# A helical minibinder against an Enterobacterales tail fiber assembly protein

The starting design is a helical minibinder that lays its third helix across a tail fiber assembly protein from Enterobacterales, with helix 2 and the following loop touching at the edges.

Starting binder: QMEELMEEIREEVEANPDMTPLEVEKYARRLAKEYKESMGQEEAYQMQYNFNDKGMPELMAYVAKLRKEAQ

Target: MNYYYSATTNAFYPVSMKPDYVAAGTFPDDARLVDDSVFDAFSVGKDGKVRVAGADGLPVWGDIPPPTPEALREQAESQKRQLLRKAAEIIAPLQDAVDLDMATKEEKAALLA

Here is the predicted structure of the unmutated complex.
Amino acid sequence: MNYYYSATTNAFYPVSMKPDYVAAGTFPDDARLVDDSVFDAFSVGKDGKVRVAGADGLPVWGDIPPPTPEALREQAESQKRQLLRKAAEIIAPLQDAVDLDMATKEEKAALLA
Amino acid sequence: QMEELMEEIREEVEANPDMTPLEVEKYARRLAKEYKESMGQEEAYQMQYNFNDKGMPELMAYVAKLRKEAQ
Repeated sequence: MNYYYSATTNAFYPVSMKPDYVAAGTFPDDARLVDDSVFDAFSVGKDGKVRVAGADGLPVWGDIPPPTPEALREQAESQKRQLLRKAAEIIAPLQDAVDLDMATKEEKAALLA
Repeated sequence: QMEELMEEIREEVEANPDMTPLEVEKYARRLAKEYKESMGQEEAYQMQYNFNDKGMPELMAYVAKLRKEAQ
């Protein structure tokens, strides 16, 4: 067995890395060794499902919860911030290209050299 | 998505050789949270699993390797 699973964190922890997690203070008290087949079955995604901690302390597949109104608002605001950042990154290079095209033929040749 | 996250974390670790393992973990979790906030719910849950189960162990091993080579 090569992995611990923690119902508290809903995460697997490699046995070889336990000392590192303990040193960082992030190794869960409820971590338990699990068969490698548990890791293989639940360490990859499953379409339309989410991994959750089962009542027995092992992972199970559950349904994706609906977003709260607050989560939807936060998602929309995050997407807006990303679009504004991406727009700024695009505008700056495009502005440089426009300025270059507006330069005289002589100035443009010098800049391109 | 997760490969882009891991690359950005590795670049920060390489640029800051004095970061402790705890500081690296804290930075990595913060950046992972930012990536998840730009995703749909299913993608965010799947990224959380991959980060917790594979990404973080690989990062901690990488940091340990870099610190050993620096000695």

Binder Q41, E42 and Y45 sit by the target stretch from I64 to P67. Further along helix 3, binder Y49, N52 and D53 face strands bearing target A11, F12, V50 and R51, and binder M56 and P57 reach target Y21 and P14.

All structures and binding effects here are computed predictions, and none should be taken as an experimental result. Each trial applies one or more swaps to the reference, meaning the best binder so far.

## Helix 3 and the target's strands

Trial 1 is D53H. Binder D53 lies against target F12, hydrogen bonds to its backbone and forms a salt bridge with target R51. The variant is predicted to bind worse, and the model cannot place it reliably. Histidine is bulkier and has no negative charge, so it probably cannot serve both partners as aspartate does.

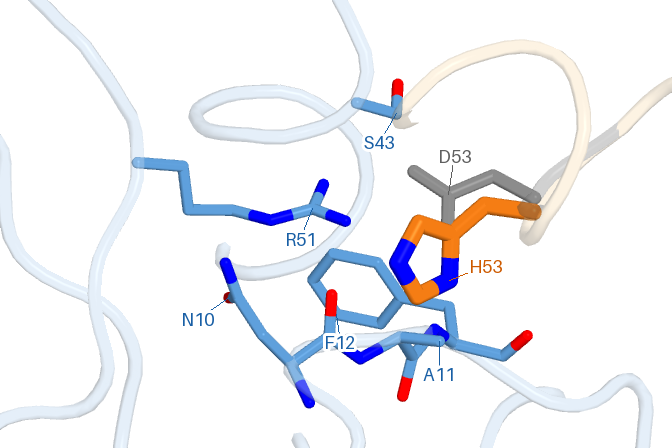
D53H overlaid on the reference pose, with the old side chain in gray, the new one in orange and target residues, including F12 and R51, in blue. Throughout, dashed lines are the polar contacts of just the one model drawn; the text goes by what most predictions agree on, which may be fewer bonds.

Trial 2 tries K54E on helix 3, where the lysine only grazes target F39. Predicted binding is about the same, although the variant's pose is uncertain. Tolerance of a charge reversal suggests that the lysine contributes little. The start remains the reference.

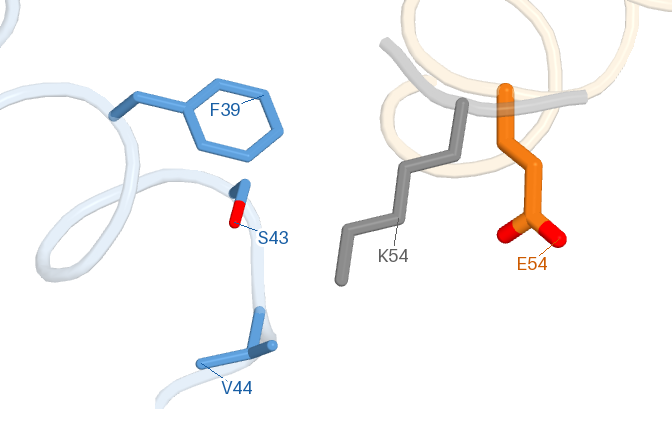
K54E with target F39, S43 and V44.

Trial 3 combines P21L/Y49N. Binder P21, in helix 2, has no steady target contact, while binder Y49 rests on target V50 and R51 and hydrogen bonds to the R51 backbone. This pair is predicted to bind better and becomes the reference.

Binder L21 now meets target A24, N49 keeps only a contact with target R51, and binder M60 settles against target Y21. A new hydrophobic contact may outweigh what the tyrosine supplied, but neither swap is tested alone.

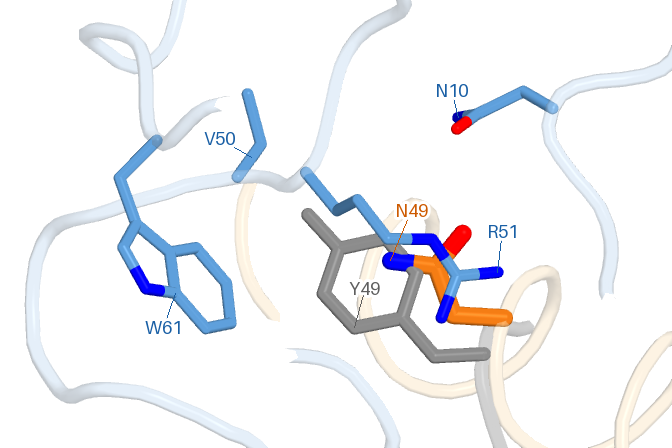
Y49N with target N10, V50, R51 and W61.

Trial 4, N49V/P57R, changes helix 3 residues that lean on target R51 and P14, respectively. The result is expected to be a far weaker binder, and it has no dependable pose. Valine removes a polar group beside the target arginine, and the incoming arginine puts a long, charged chain where compact proline met a nonpolar patch. Either could be responsible.

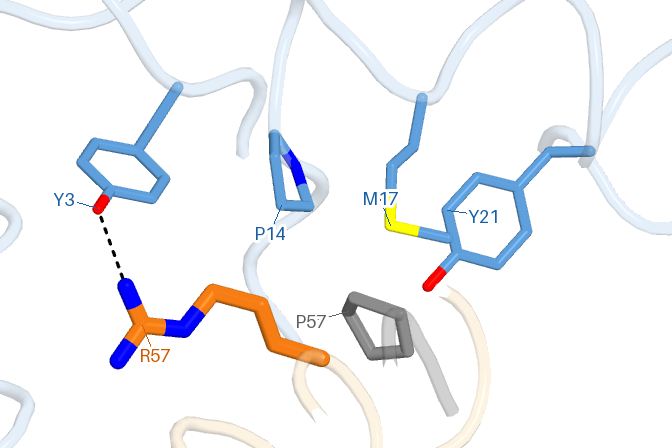
P57R with target Y3, P14, M17 and Y21.

In trial 5 the swaps are N52T/P57K. Binder N52 sits against target A11, and P57 against target P14. The variant is predicted to bind worse, and its placement is unclear. Both long cations tried at 57 accompany a loss, consistent with a preference for something small and nonpolar. Each comes with another swap, though, and here the branched threonine could also disturb the helix.

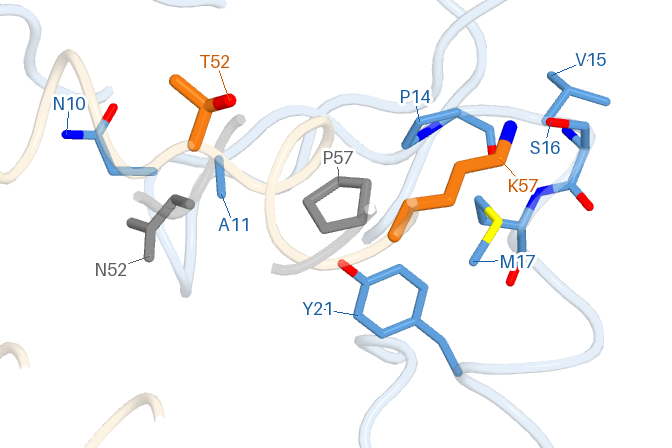
N52T/P57K overlaid on the reference pose, near target A11, P14, M17 and Y21.

## Helix 2, the loops and the flanks of helix 3

Trial 6 makes E25T/M39N. Binder E25 in helix 2 touches and hydrogen bonds to target T26, and the loop residue M39 brushes target Q75. The prediction shows no real change, so the swaps are not kept.

Binder T25 still touches target T26 but without the hydrogen bond, while binder N39 and E34 gain backbone hydrogen bonds with target Q75 and S78. Binder L22 and A61 lose their contacts with target A24 and M17. These gains and losses may simply cancel.

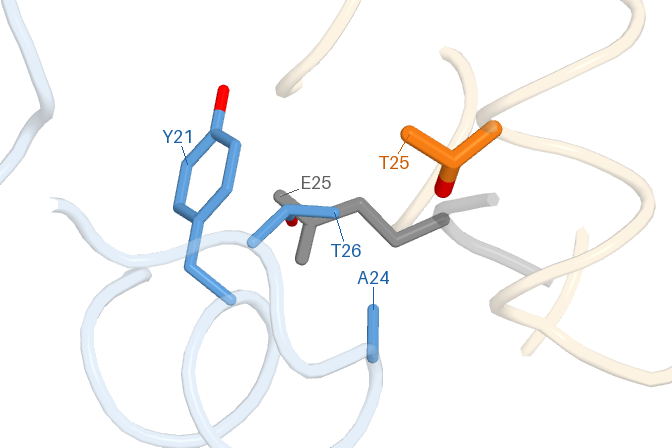
E25T with target Y21, A24 and T26.

Trial 7 is Q1S, at the binder's N-terminus, which has no lasting contact with the target. It is predicted to bind about as well as the reference and is not retained. Serine makes no steady contact either, which likely explains the indifference.

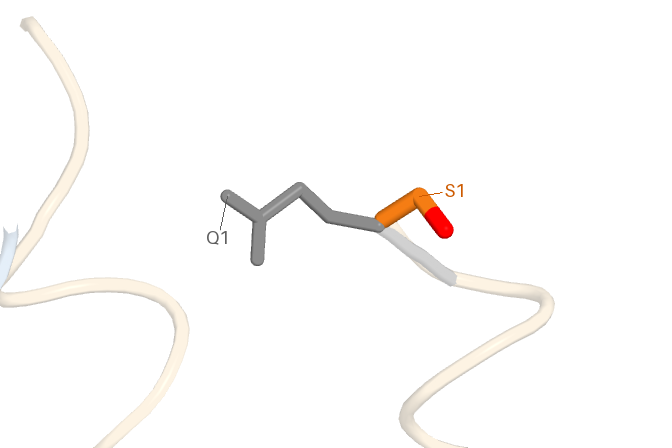
Q1S with the old binder overlaid on the new pose and no target residue near enough to draw.

Trial 8 pairs L21I/N52D, at binder residues that contact target A24 and A11, respectively. A weaker binder is expected, with no well-defined pose. Isoleucine branches closer to the backbone than leucine and may fit less well, while aspartate brings a charge up to an alanine methyl group. As in trial 5, replacing N52 accompanies a loss without being isolated as its cause.

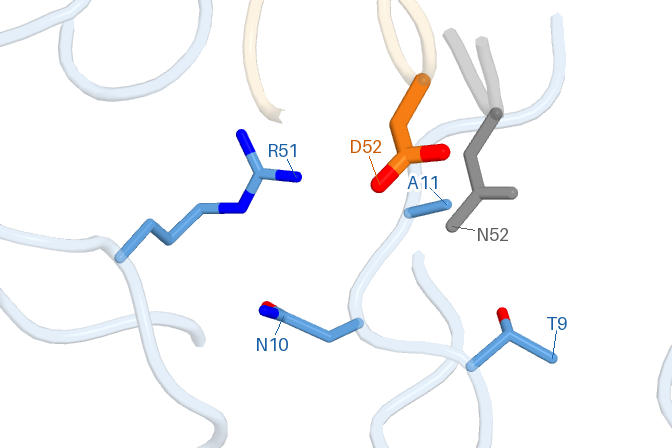
N52D with target T9, N10, A11 and R51.

Trial 9 tests K54R, with the lysine making no steady target contact in this reference. Predicted binding is essentially unchanged, and the lysine stays. The arginine does reach target S43 and hydrogen bonds to it, but such a bond at an exposed edge may do little more than replace one to water.

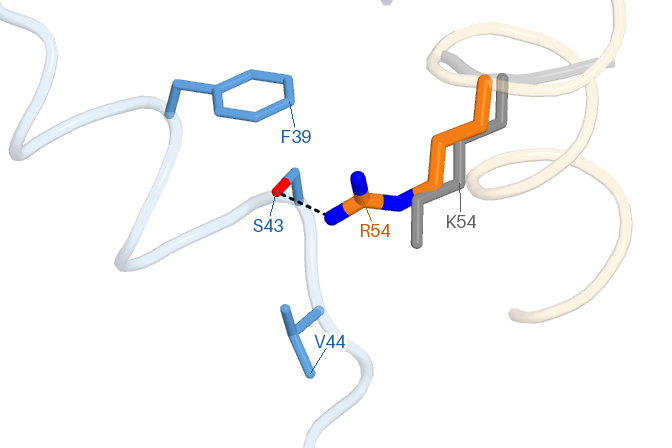
K54R with target F39, S43 and V44.

## Around target Y21 and F12

Trial 10 is M60F, further along helix 3, where the methionine lies on target D20 and Y21. This variant is predicted to bind better and takes over as the reference. Phenylalanine keeps the same partners, although binder A61 loses touch with target M17. A broad, rigid ring probably covers this surface more effectively than a flexible methionine.

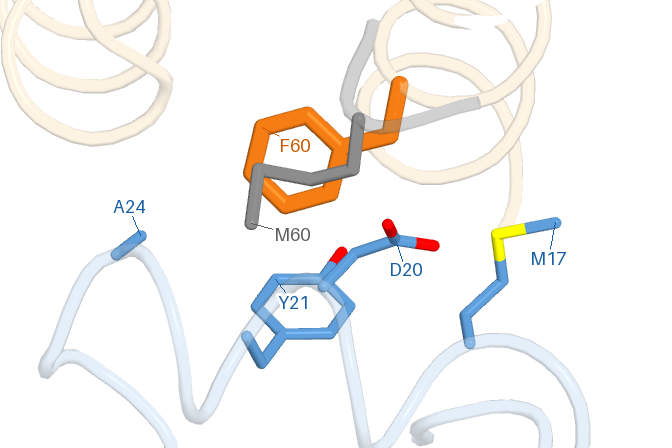
M60F with target M17, D20, Y21 and A24.

Trial 11 introduces L21E/D53Y. Binder L21 at this point rests on target D20 and A24, and D53 has its hydrogen bond to target F12 and salt bridge to R51. The pair is predicted to bind far worse, and no reliable pose emerges. Glutamate at 21 could be repelled by target D20, while tyrosine at 53 removes the charge and adds considerable bulk. Their shares cannot be separated.

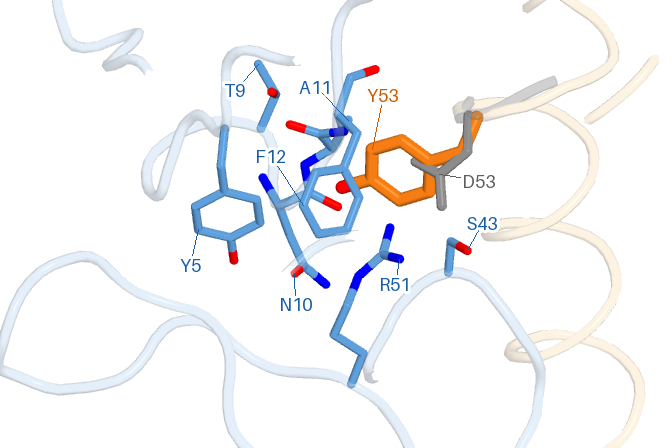
D53Y overlaid on the reference pose, near target A11, F12, S43 and R51.

Trial 12 is G40D/D53I. Binder G40 is a loop residue in marginal contact with target Q75, and D53 bridges target F12 and R51. The outcome is a far weaker predicted binder that the model cannot seat with confidence. Isoleucine's side chain can form neither a hydrogen bond nor a salt bridge, which is a plausible cause, though losing glycine might also strain the loop.

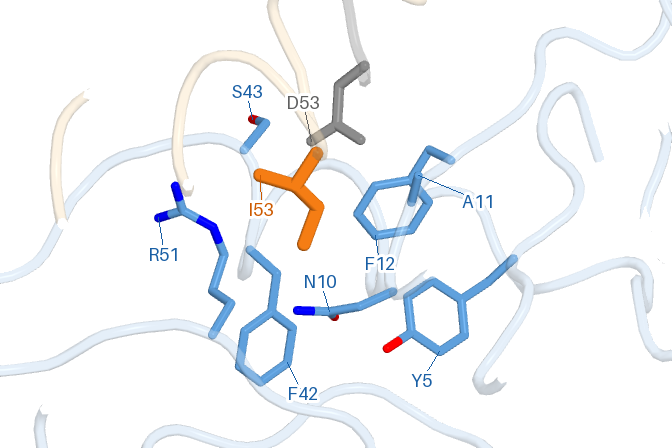
D53I with target A11, F12, F42 and R51.

Trial 13, E58A, changes a helix 3 residue with no steady partner on the target. It makes no appreciable difference to predicted binding and is left out. Alanine also stays clear of the target and suits a helix, so little is likely to be disturbed.

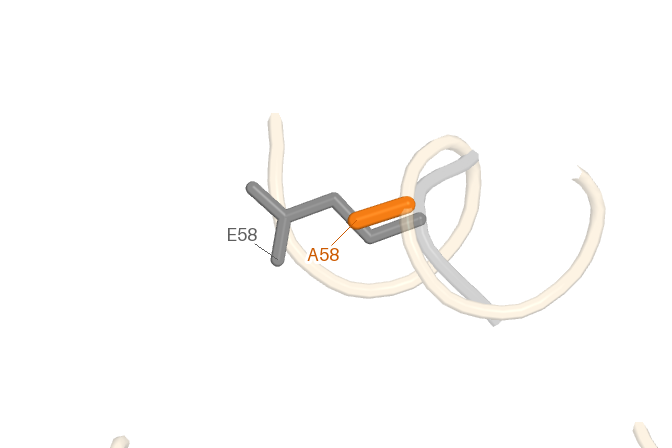
E58A, with no target residue close enough to show.

Trial 14 places E25F in helix 2, replacing the glutamate that touches and hydrogen bonds to target T26. The variant is expected to be a weaker binder. The ring still contacts T26 but cannot make that bond, and binder L21 loses target D20 while binder S38 picks up target Q79. Threonine also gave up the bond in trial 6 with no net cost, albeit with a second swap, so the ring's bulk may matter more than the missing bond.

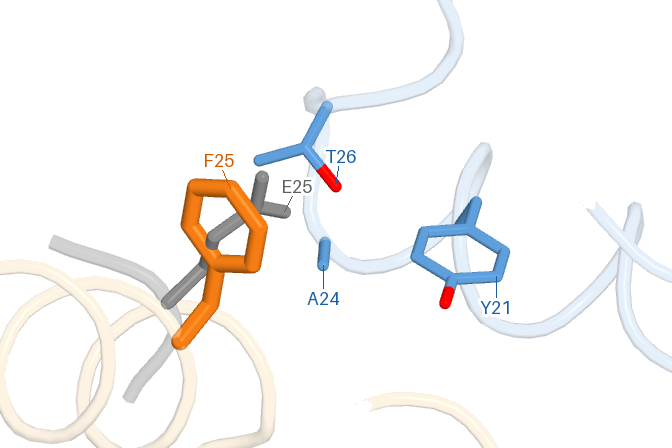
E25F with target Y21, A24 and T26.

Trial 15 is D53N, at the aspartate that engages the target's F12 backbone and R51 side chain. It is predicted to bind far worse, and its position on the target is unresolved. Asparagine has nearly the same shape, but it is neutral and trades an acceptor oxygen for a donor nitrogen. Together with the histidine, tyrosine and isoleucine variants, this suggests that the site needs the carboxylate itself.

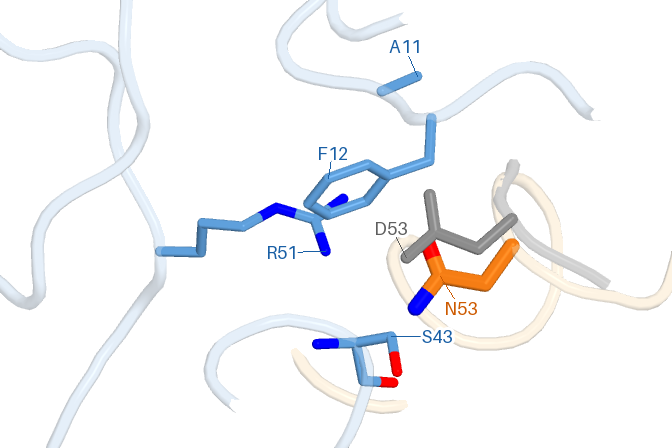
D53N overlaid on the reference pose, with target A11, F12, S43 and R51.

Trial 16 makes M56I, where the binder's methionine leans on target Y21. The variant is expected to be a far stronger binder and becomes the reference. Isoleucine keeps the Y21 contact, and binder F60, a helical turn away, now also reaches target M17. The shorter, stiffer side chain probably fits the tyrosine more snugly and lets this part of the helix settle closer.

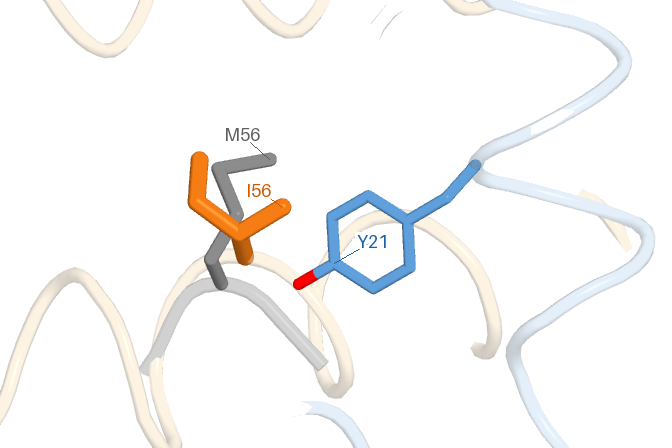
M56I with target Y21.

## Helix 2 and the target's S43 loop

Trial 17 is K26Q, at a helix 2 position that makes no consistent target contact. Predicted binding holds level, and the reference is unchanged. Glutamine finds no partner either, so the charge here seems unimportant.

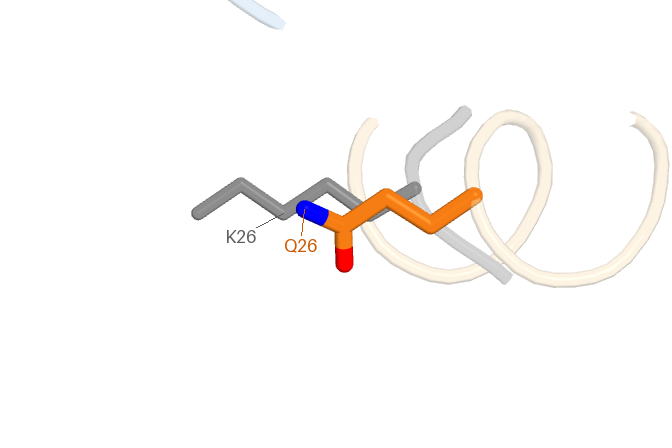
K26Q, with no target residue in drawing range.

Trial 18 joins A28G/K54R. Binder A28 in helix 2 has no steady target contact, and K54 just skims target S43. The combination is predicted to bind better and is carried forward as the reference.

Binder R54 hydrogen bonds to both the side chain and the backbone of target S43, while G28 remains out of contact. The backbone bond may help, but K54R alone was neutral on the earlier reference in trial 9. The gain could depend on the intervening swaps or on an effect of glycine that the contacts do not explain.

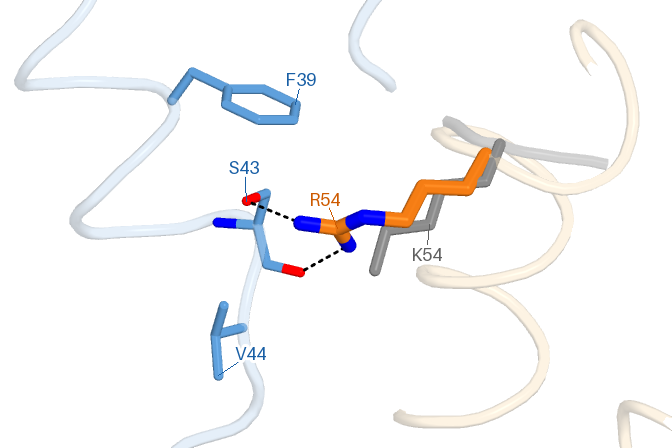
K54R with target F39, S43 and V44.

Trial 19 tries E37A/S38V at the end of helix 2. Binder E37 sits near the like-charged target E74, and S38 lightly touches target S78. The variant is predicted to bind about equally well and is not adopted.

Binder A37 only skims target E74, Q75 and S78, V38 does the same with target S78 and Q82, and binder N49 gains a hydrogen bond to target R51. The charge repulsion that is removed was probably mild at this loose edge.

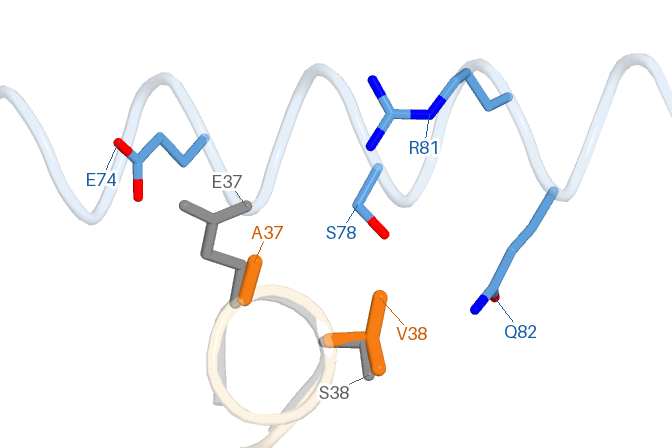
E37A/S38V with target E74, S78, R81 and Q82.

## The resulting interface

The best design is the one from trial 18, carrying P21L/A28G/Y49N/K54R/M56I/M60F. It is predicted to bind far better than the start, and its interface is modelled with confidence.

Final binder: QMEELMEEIREEVEANPDMTLLEVEKYGRRLAKEYKESMGQEEAYQMQNNFNDRGIPELFAYVAKLRKEAQ

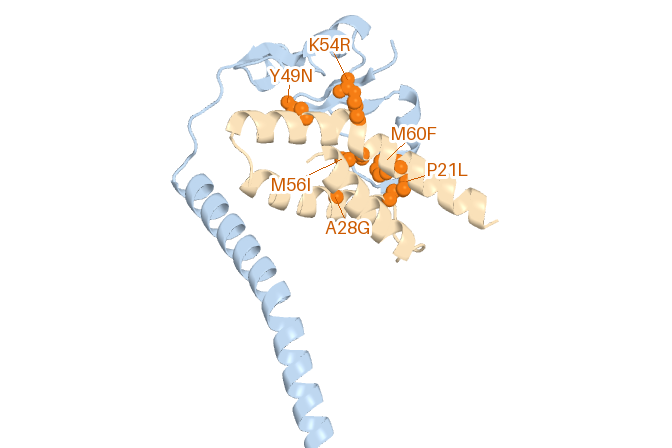
The whole final complex, with the target in pale blue, the binder in pale orange and side chains that differ from the start as orange spheres.

The predictions favor a binder whose helix 3 combines a precise polar anchor with a close hydrophobic fit. The anchor is aspartate at 53, facing the target's F12 backbone and R51. The fit comes from isoleucine at 56 and phenylalanine at 60 around target M17, D20 and Y21, with P57 against target P14 and M17. Binder Q41, E42 and Y45 hold the other end near target I64 to P67, though they are never varied.

With less certainty, the predictions favor leucine at binder position 21 by target A24, asparagine at 49 and 52 by target R51 and A11, and arginine at 54 reaching target S43. Binder positions 1, 26, 37, 38 and 58 tolerate the swaps tried. The changes to avoid are loss of the carboxylate at 53, a bulky ring at 25 and, probably, a long positive side chain at 57 or an acid at 21 beside target D20.